# Side-chain replacements in a minibinder against a DUF5069 domain-containing protein

Target, a DUF5069 domain-containing protein: MAEKHTPETIVPIIPSGTAGPLGILHLPRLWTKLTLGNAGLLPEDYHYCGQGFDQLTISNLGLDKDSLLAFVKEKKPTYVQFEEYVKKHGKTDAQTITIHNEAIRGYIHAPDLAKKMREELGVTDETLSHAVALNMLDDLALLHRKVNQNR

Starting minibinder, 68 residues: SEELEFFMKMFGENVMKRLIKIIVREYGEAEGIRLAKEWRDEAKAKADKSAHDKAKYLALDKALKKLQ

Folding the sequences together gives this model.
């Protein structure tokens, strides 16, 4: 007999424009999505280590994707332990971090996607196309929906 | 390839120009340009086996040519 099950998920509201102690943008959000995903808590609309900023971050830091994912799955590191891994196995010199951060900060969604996101979010500023901002508004919209879905 | 297109998009027109300005500010013009050329050459050496490094090479090379 099948029962209704509605797995509770957690919106990863840490935006890509946020850095931890190493100063690497998106790295806290990457850890959050991997950690939630491994626990079955990542909302359905979110990609577990997708092809966007997740892949860019892994590549810019010179990390091996499969090794990183295995480390997080097997060791379940805290965020501080995750940064230690990145420091040990990746490239974390100032120039690498600056290139990476500028790529994150400056990325603009394709015009059709940005327009669709603005329309769905109710954003009237037709110039808002930066991925960090639009993705953060998407997170906040999902959070708002989840906390109000039974009200 | 799709991978190369992804990295070329991510390293859009101004990323390497901003990088070069930052390292020139930190190290001075001569040393900053030398470092940027070193990075370009490192990326070039890996470019035939890595779309990521090919995109870095192309973007650095273009930015350096506009400075010279």
């Amino acid at each position: 007999m099948a029962e209704k099950h509605t797995p509770e998920t957690i919106v990863p509201i840490i935006p890509s424009g946020t850095a931890g102690p190493l100063g690497i943008l998106h790295l806290p959000r990457l850890w959050t999505k991997l950690t939630l995903g491994n626990a079955g808590l990542l909302p359905e609309d979110y990609h577990y280590c997708g092809q966007g900023f997740d892949q860019l971050t892994i590549s810019n830091l010179g990390l091996d994707k499969d090794s990183l994912l295995a480390f997080v799955k097997e060791k379940k590191p805290t965020y501080v332990q995750f940064e230690e891994y990145v420091k040990k196995h990746g490239k974390t010199d100032a120039q690498t971090i600056t290139i990476h951060n500028e790529a994150i900060r400056g990325y603009i969604h394709a015009p059709d996607l940005a327009k669709k996101m603005r329309e769905e979010l109710g954003v009237t500023d037709e110039t808002l196309s930066h991925a960090v901002a639009l993705n953060m508004l998407d997170d906040l919209a999902l959070l708002h929906r989840k906390v109000n879905q039974n009200r | 390839s799709e991978e190369l297109e992804f990295f070329m998009k991510m390293f859009g027109e101004n990323v390497m120009k901003r990088l070069i300005k930052i390292i020139v500010r930190e190290y001075g013009e001569a040393e900053g340009i030398r470092l940027a050329k070193e990075w370009r050459d490192e990326a070039k050496a890996k470019a035939d086996k890595s779309a990521h490094d090919k995109a870095k090479y192309l973007a650095l090379d273009k930015a350096l040519k506009k400075l010279q």

The site spans two helical stretches of the target, one bearing Phe53, Gln55, Leu56, Ser59 and Asn60, the other Gln95, Thr98, Ile99, Glu102, Ala103, Arg105 and Gly106. Loop residues, including Gln51, Gly52, Lys91 and Tyr107, border them. Structures and binding effects alike are computed predictions, with nothing measured. Each mutant is built on and compared with the baseline, the best design up to that point.

## F11G

F11G is predicted to weaken binding greatly and is not kept. Binder Phe11, in the loop after helix 1, rests against target Ile99, whereas the glycine mutant cannot be placed reliably on the target. Glycine removes a large hydrophobic surface and may also loosen the loop.

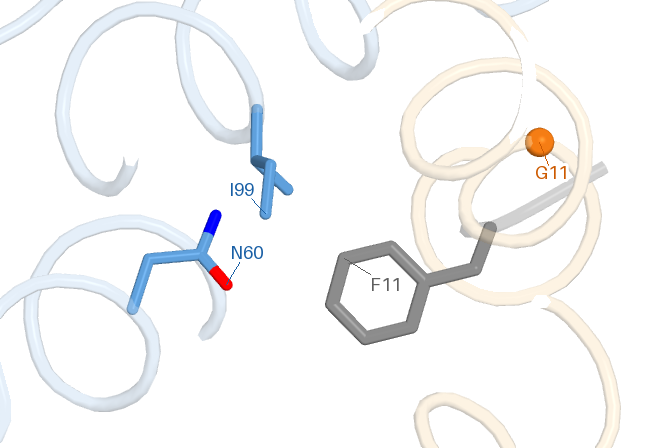
F11G overlaid on the baseline pose near target Asn60 and Ile99, with the old residue in gray, the new in orange and target residues in blue. Dashes in these pictures mark polar contacts in a single prediction; the description keeps to bonds found in a majority of the models.

## W39A

The W39A mutant underperforms in silico, leaving the baseline unchanged. Trp39 of binder helix 3 lies against target Gln95, and with alanine the binding arrangement becomes uncertain. A methyl group probably cannot replace the broad indole face against the glutamine side chain.

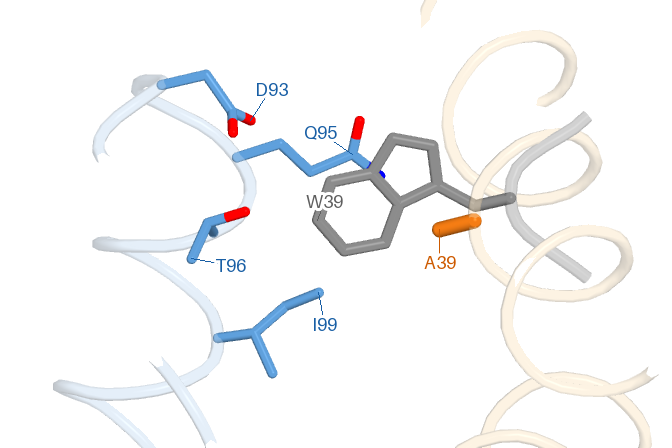
W39A with target Asp93, Gln95, Thr96 and Ile99.

## I23K

I23K leaves predicted binding essentially unchanged and is not adopted. Neither isoleucine nor lysine at this position in binder helix 2 touches the target consistently, which may be why the added charge is tolerated.

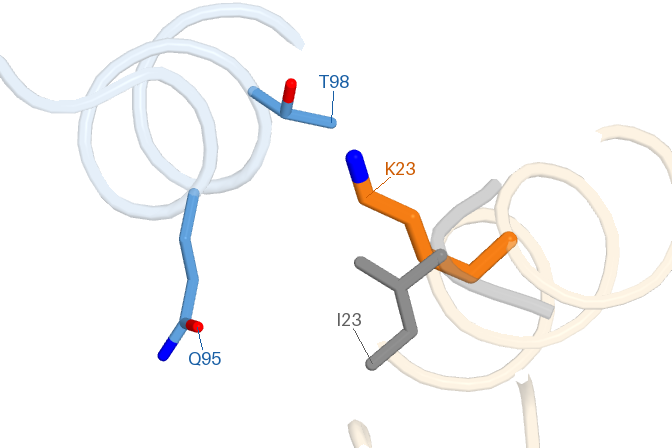
I23K with target Gln95 and Thr98.

## F7A

F7A gives a large predicted loss and is discarded. Phe7 of binder helix 1 covers target Leu56 and Ser59, while the mutant has no well-defined bound position. An aromatic ring suits the nonpolar leucine surface, and alanine is probably too short to reach it.

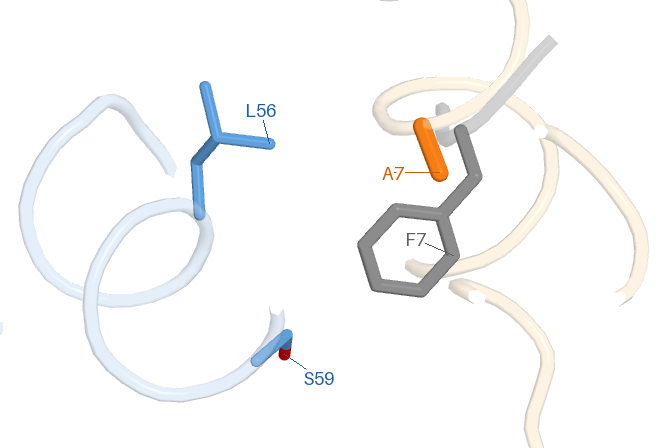
F7A with target Leu56 and Ser59.

## F11D

The F11D mutant is a much poorer predicted binder, so Phe11 stays. With aspartate in place of the ring that meets target Ile99, the complex is no longer modelled with confidence. A carboxylate is ill suited to a hydrophobic neighbour, but the similar result with glycine points to the missing ring as the shared cause.

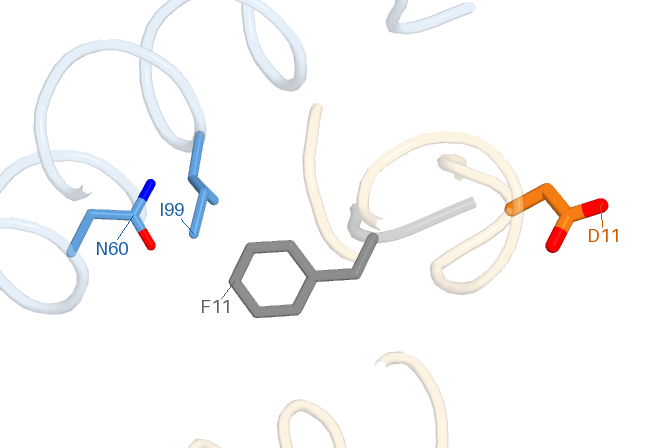
F11D overlaid on the baseline pose, with target Asn60 and Ile99.

## A47K

A47K performs about as well as the baseline in silico and is not carried forward. This position in binder helix 3 makes no persistent target contact with either residue, so lysine appears to have nothing to engage or disturb there.

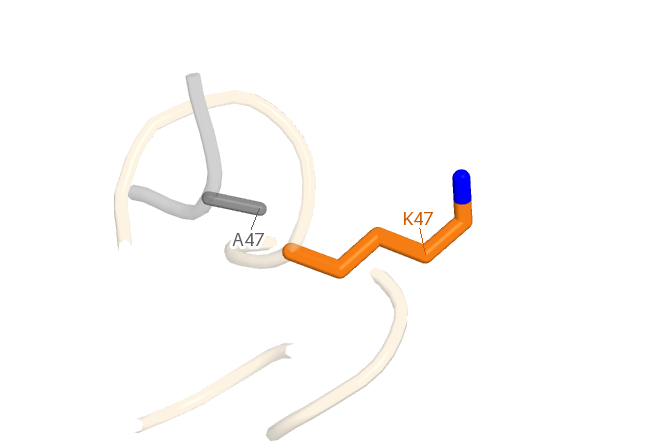
A47K, with no target residue close enough to be drawn.

## I22A

I22A is predicted to strengthen binding and becomes the baseline. Ile22 of binder helix 2 only grazes target Thr98, whereas Ala22 sits against target Glu102.

Contacts shift along the helix. Binder Asn14 gains a hydrogen bond to the backbone of target Gly106, and binder Val15 moves from Glu102 to Gly106. Binder Arg18 now leans on target Arg105 and loses its hydrogen bond to the Glu102 backbone. Farther away, binder His52 leaves target Ser59. The smaller side chain plausibly lets helix 2 settle more favorably against the target helix.

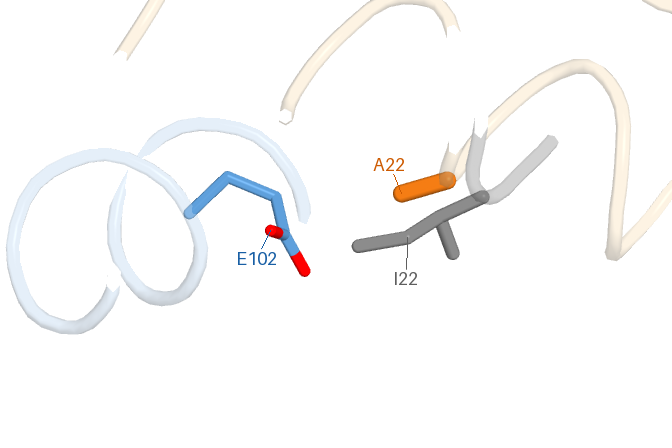
I22A beside target Glu102, with the previous binder overlaid on the new pose.

## W39Q/H52F

W39Q/H52F underperforms by a wide margin in silico and is dropped. In the baseline, binder Trp39 spans target Gln95, Thr98 and Ile99, while His52 of binder helix 4 touches and hydrogen-bonds to target Asn60. The mutant has no dependable docked arrangement. Glutamine offers less nonpolar surface than tryptophan, and phenylalanine cannot form the histidine's hydrogen bond, so either or both could be responsible.

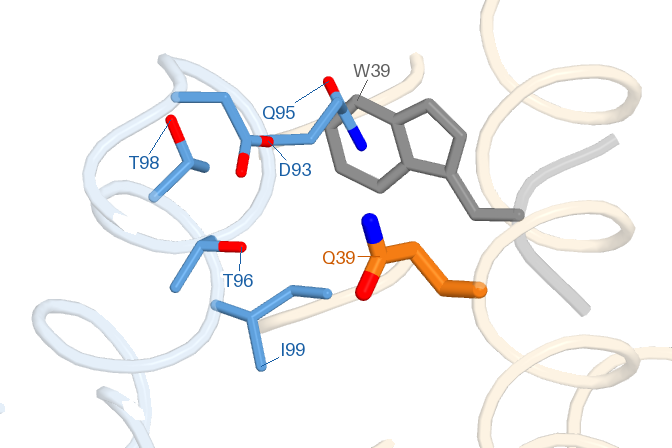
W39Q with target Asp93, Gln95, Thr96, Thr98 and Ile99.

## F7Y/A36L

F7Y/A36L yields a predicted gain, and both replacements join I22A in the baseline. Binder Tyr7 preserves the packing against target Leu56 and Ser59 and adds a hydrogen bond to Ser59. Position 36, in binder helix 3, has no regular target contact before or after. Binder His52 regains target Ser59, while binder Phe6 and Trp39 lose target Leu56 and Thr98, respectively.

A ring tipped with a hydroxyl suits a patch where leucine adjoins serine. Tyrosine is therefore a plausible contributor, although its effect cannot be separated from that of Leu36.

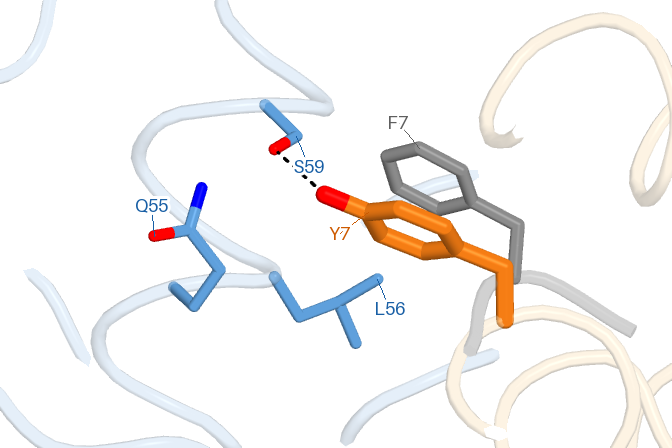
F7Y with target Gln55, Leu56 and Ser59.

## F6M/L35T

F6M/L35T is predicted to weaken binding sharply and is not retained. Phe6 of binder helix 1 lies over target Gln51, Gly52 and Gln55; methionine keeps the glutamines but loses Gly52. Position 35 in binder helix 3 lacks stable target contact either way, and binder Trp39 recovers target Thr98.

A flat ring may cover the exposed glycine backbone better than a flexible chain does. Threonine, which favors helices less than leucine, could also unsettle helix 3. This pair does not distinguish the two explanations.

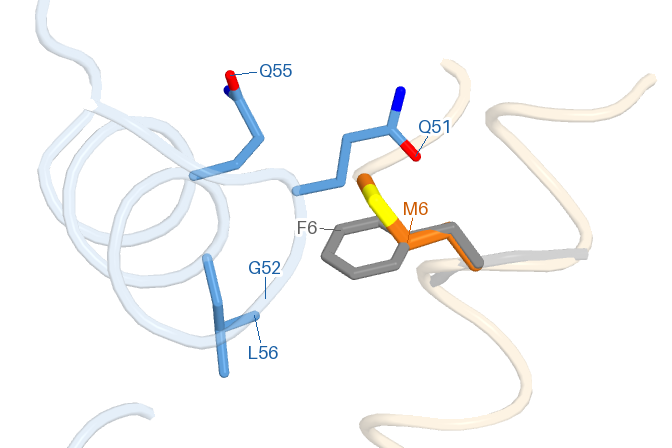
F6M with target Gln51, Gly52, Gln55 and Leu56.

## K9L/K46H

K9L/K46H is roughly neutral for predicted binding, and the baseline stands. At position 9 of binder helix 1, lysine and leucine both merely brush target Tyr107. In helix 3, binder Lys46 lies near the like-charged target Lys91, whereas His46 has no lasting target contact. Removing that pairing brings no evident benefit in this combination, suggesting that any repulsion is mild.

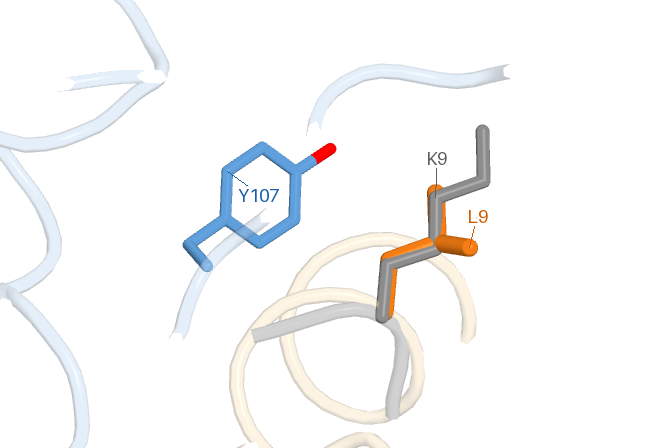
K9L with target Tyr107.

## Y7L

Y7L causes a large predicted loss, so Tyr7 remains. Binder Leu7 scarcely reaches target Leu56 and Ser59 and cannot hydrogen-bond to the serine. A hydrogen bond between binder Trp39 and target Gln95 also disappears. Together with F7A, this suggests that position 7 needs the reach and flat face of an aromatic ring, beyond simple hydrophobicity.

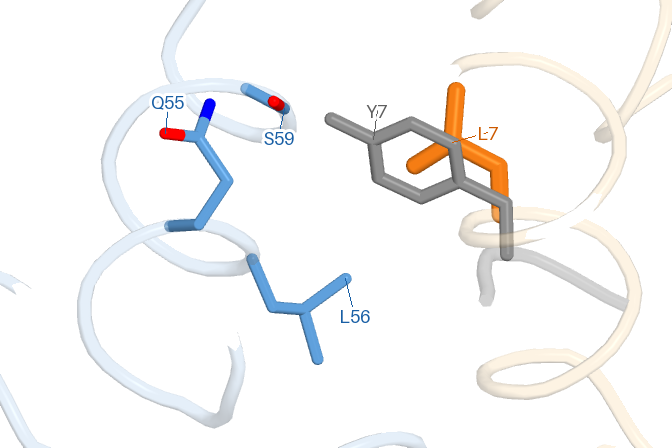
Y7L with target Gln55, Leu56 and Ser59.

## F11A

The F11A mutant strongly underperforms in silico and is set aside. Binder Phe11 contacts target Ala103 in this baseline, and the mutant cannot be positioned with any certainty. Alanine has neither glycine's flexibility nor aspartate's charge, so loss of the bulky hydrophobic ring is the simplest explanation for all three results.

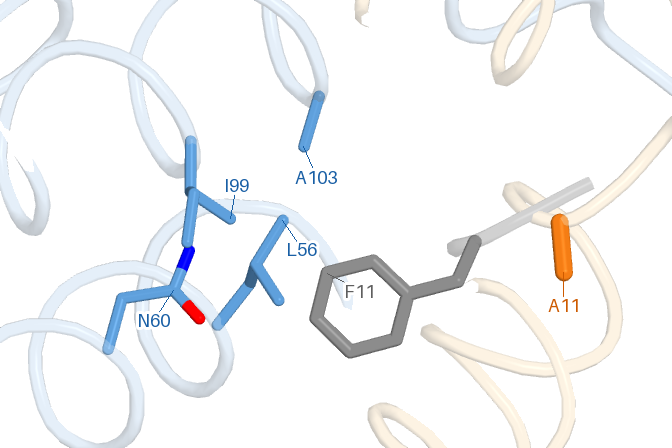
F11A overlaid on the baseline pose, with target Leu56, Asn60, Ile99 and Ala103.

## K56F

K56F outperforms the baseline in silico and is carried forward. Lys56 of binder helix 4 has no consistent partner on the target, but Phe56 packs against target Ile99. Binder Lys9 and Phe11 gain packing with target Tyr107 and Leu56, respectively, while binder Leu19 and His52 lose packing with target Thr98 and Asn60. The benefit probably comes from covering more of the hydrophobic Ile99, which a charged side chain is poorly suited to do.

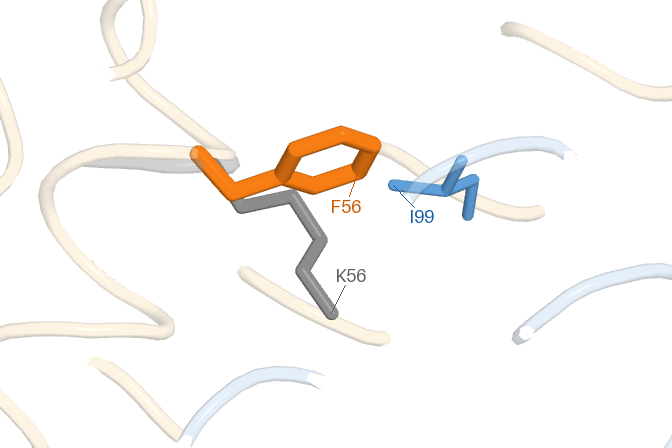
K56F with target Ile99.

## L19V/H52N

L19V/H52N makes a poorer predicted binder and is not kept. Leu19 of binder helix 2 reaches target Ile99 and Glu102, but the shorter valine reaches only Glu102. Binder Asn52 maintains the hydrogen bond to target Asn60 and exchanges packing against Ser59 for a hydrogen bond. Binder Phe11 also loses target Leu56. The lost packing may outweigh the added polar contact, though neither replacement is tested alone.

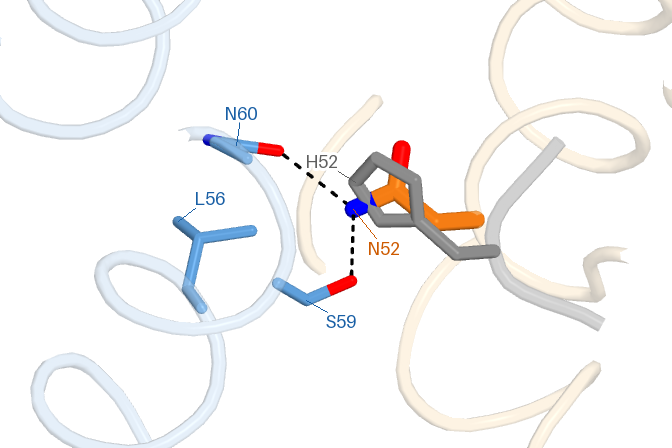
H52N with target Leu56, Ser59 and Asn60.

## R18K

R18K is predicted to weaken binding, and Arg18 is retained. This arginine in binder helix 2 forms a salt bridge with target Glu102 and lies against target Arg105 despite their like charges. Lysine loses both interactions and touches target Gly106 instead, while binder His52 regains packing with target Asn60. Positive charge alone seems insufficient: arginine's length and planar guanidinium group probably let it engage both partners.

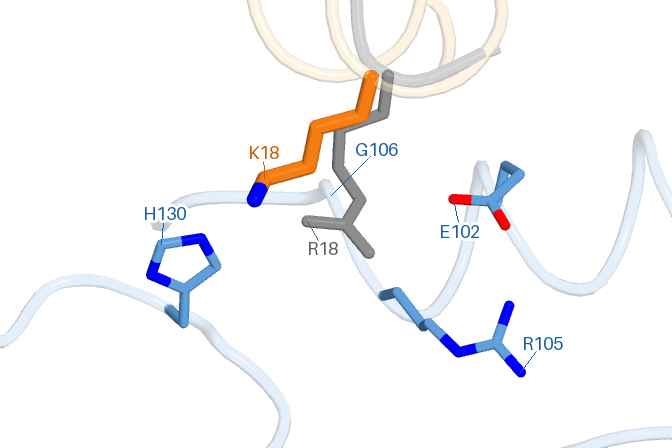
R18K with target Glu102, Arg105, Gly106 and His130.

## F7Y/I22A/A36L/K56F

The best design of the series carries F7Y/I22A/A36L/K56F. It far outperforms the starting design in silico, and its interface is modelled with confidence.

Final sequence: SEELEFYMKMFGENVMKRLIKAIVREYGEAEGIRLLKEWRDEAKAKADKSAHDKAFYLALDKALKKLQ

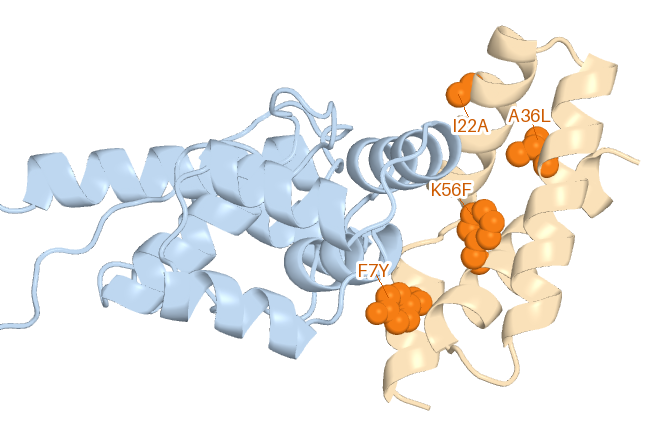
The whole final complex, with the target in pale blue, the binder in pale orange and side chains that differ from the start as orange spheres.

## What the target wants from a binder

The predictions favor aromatic and hydrophobic cover around target Leu56 and Ile99. Binder Tyr7 lies on Leu56 and hydrogen-bonds to target Gln55 and Ser59, while binder Phe11 bridges target Leu56 and Ala103. Binder Trp39, Phe56 and Leu19 surround Ile99, with the tryptophan also hydrogen-bonding to target Gln95. Binder Met10 contacts target Phe53, Leu56 and Tyr107 but is never varied.

Around this core, the predictions favor a small residue at binder position 22 and arginine at 18, both facing target Glu102. They also support keeping binder Phe6 over target Gly52 and binder His52 beside target Asn60, although that evidence, like that for Leu19, comes only from paired replacements.

The changes to avoid are removing the rings at binder positions 7, 11 and 39 and exchanging Arg18 for lysine. The charge changes tried at binder positions 9, 23, 46 and 47 make little predicted difference.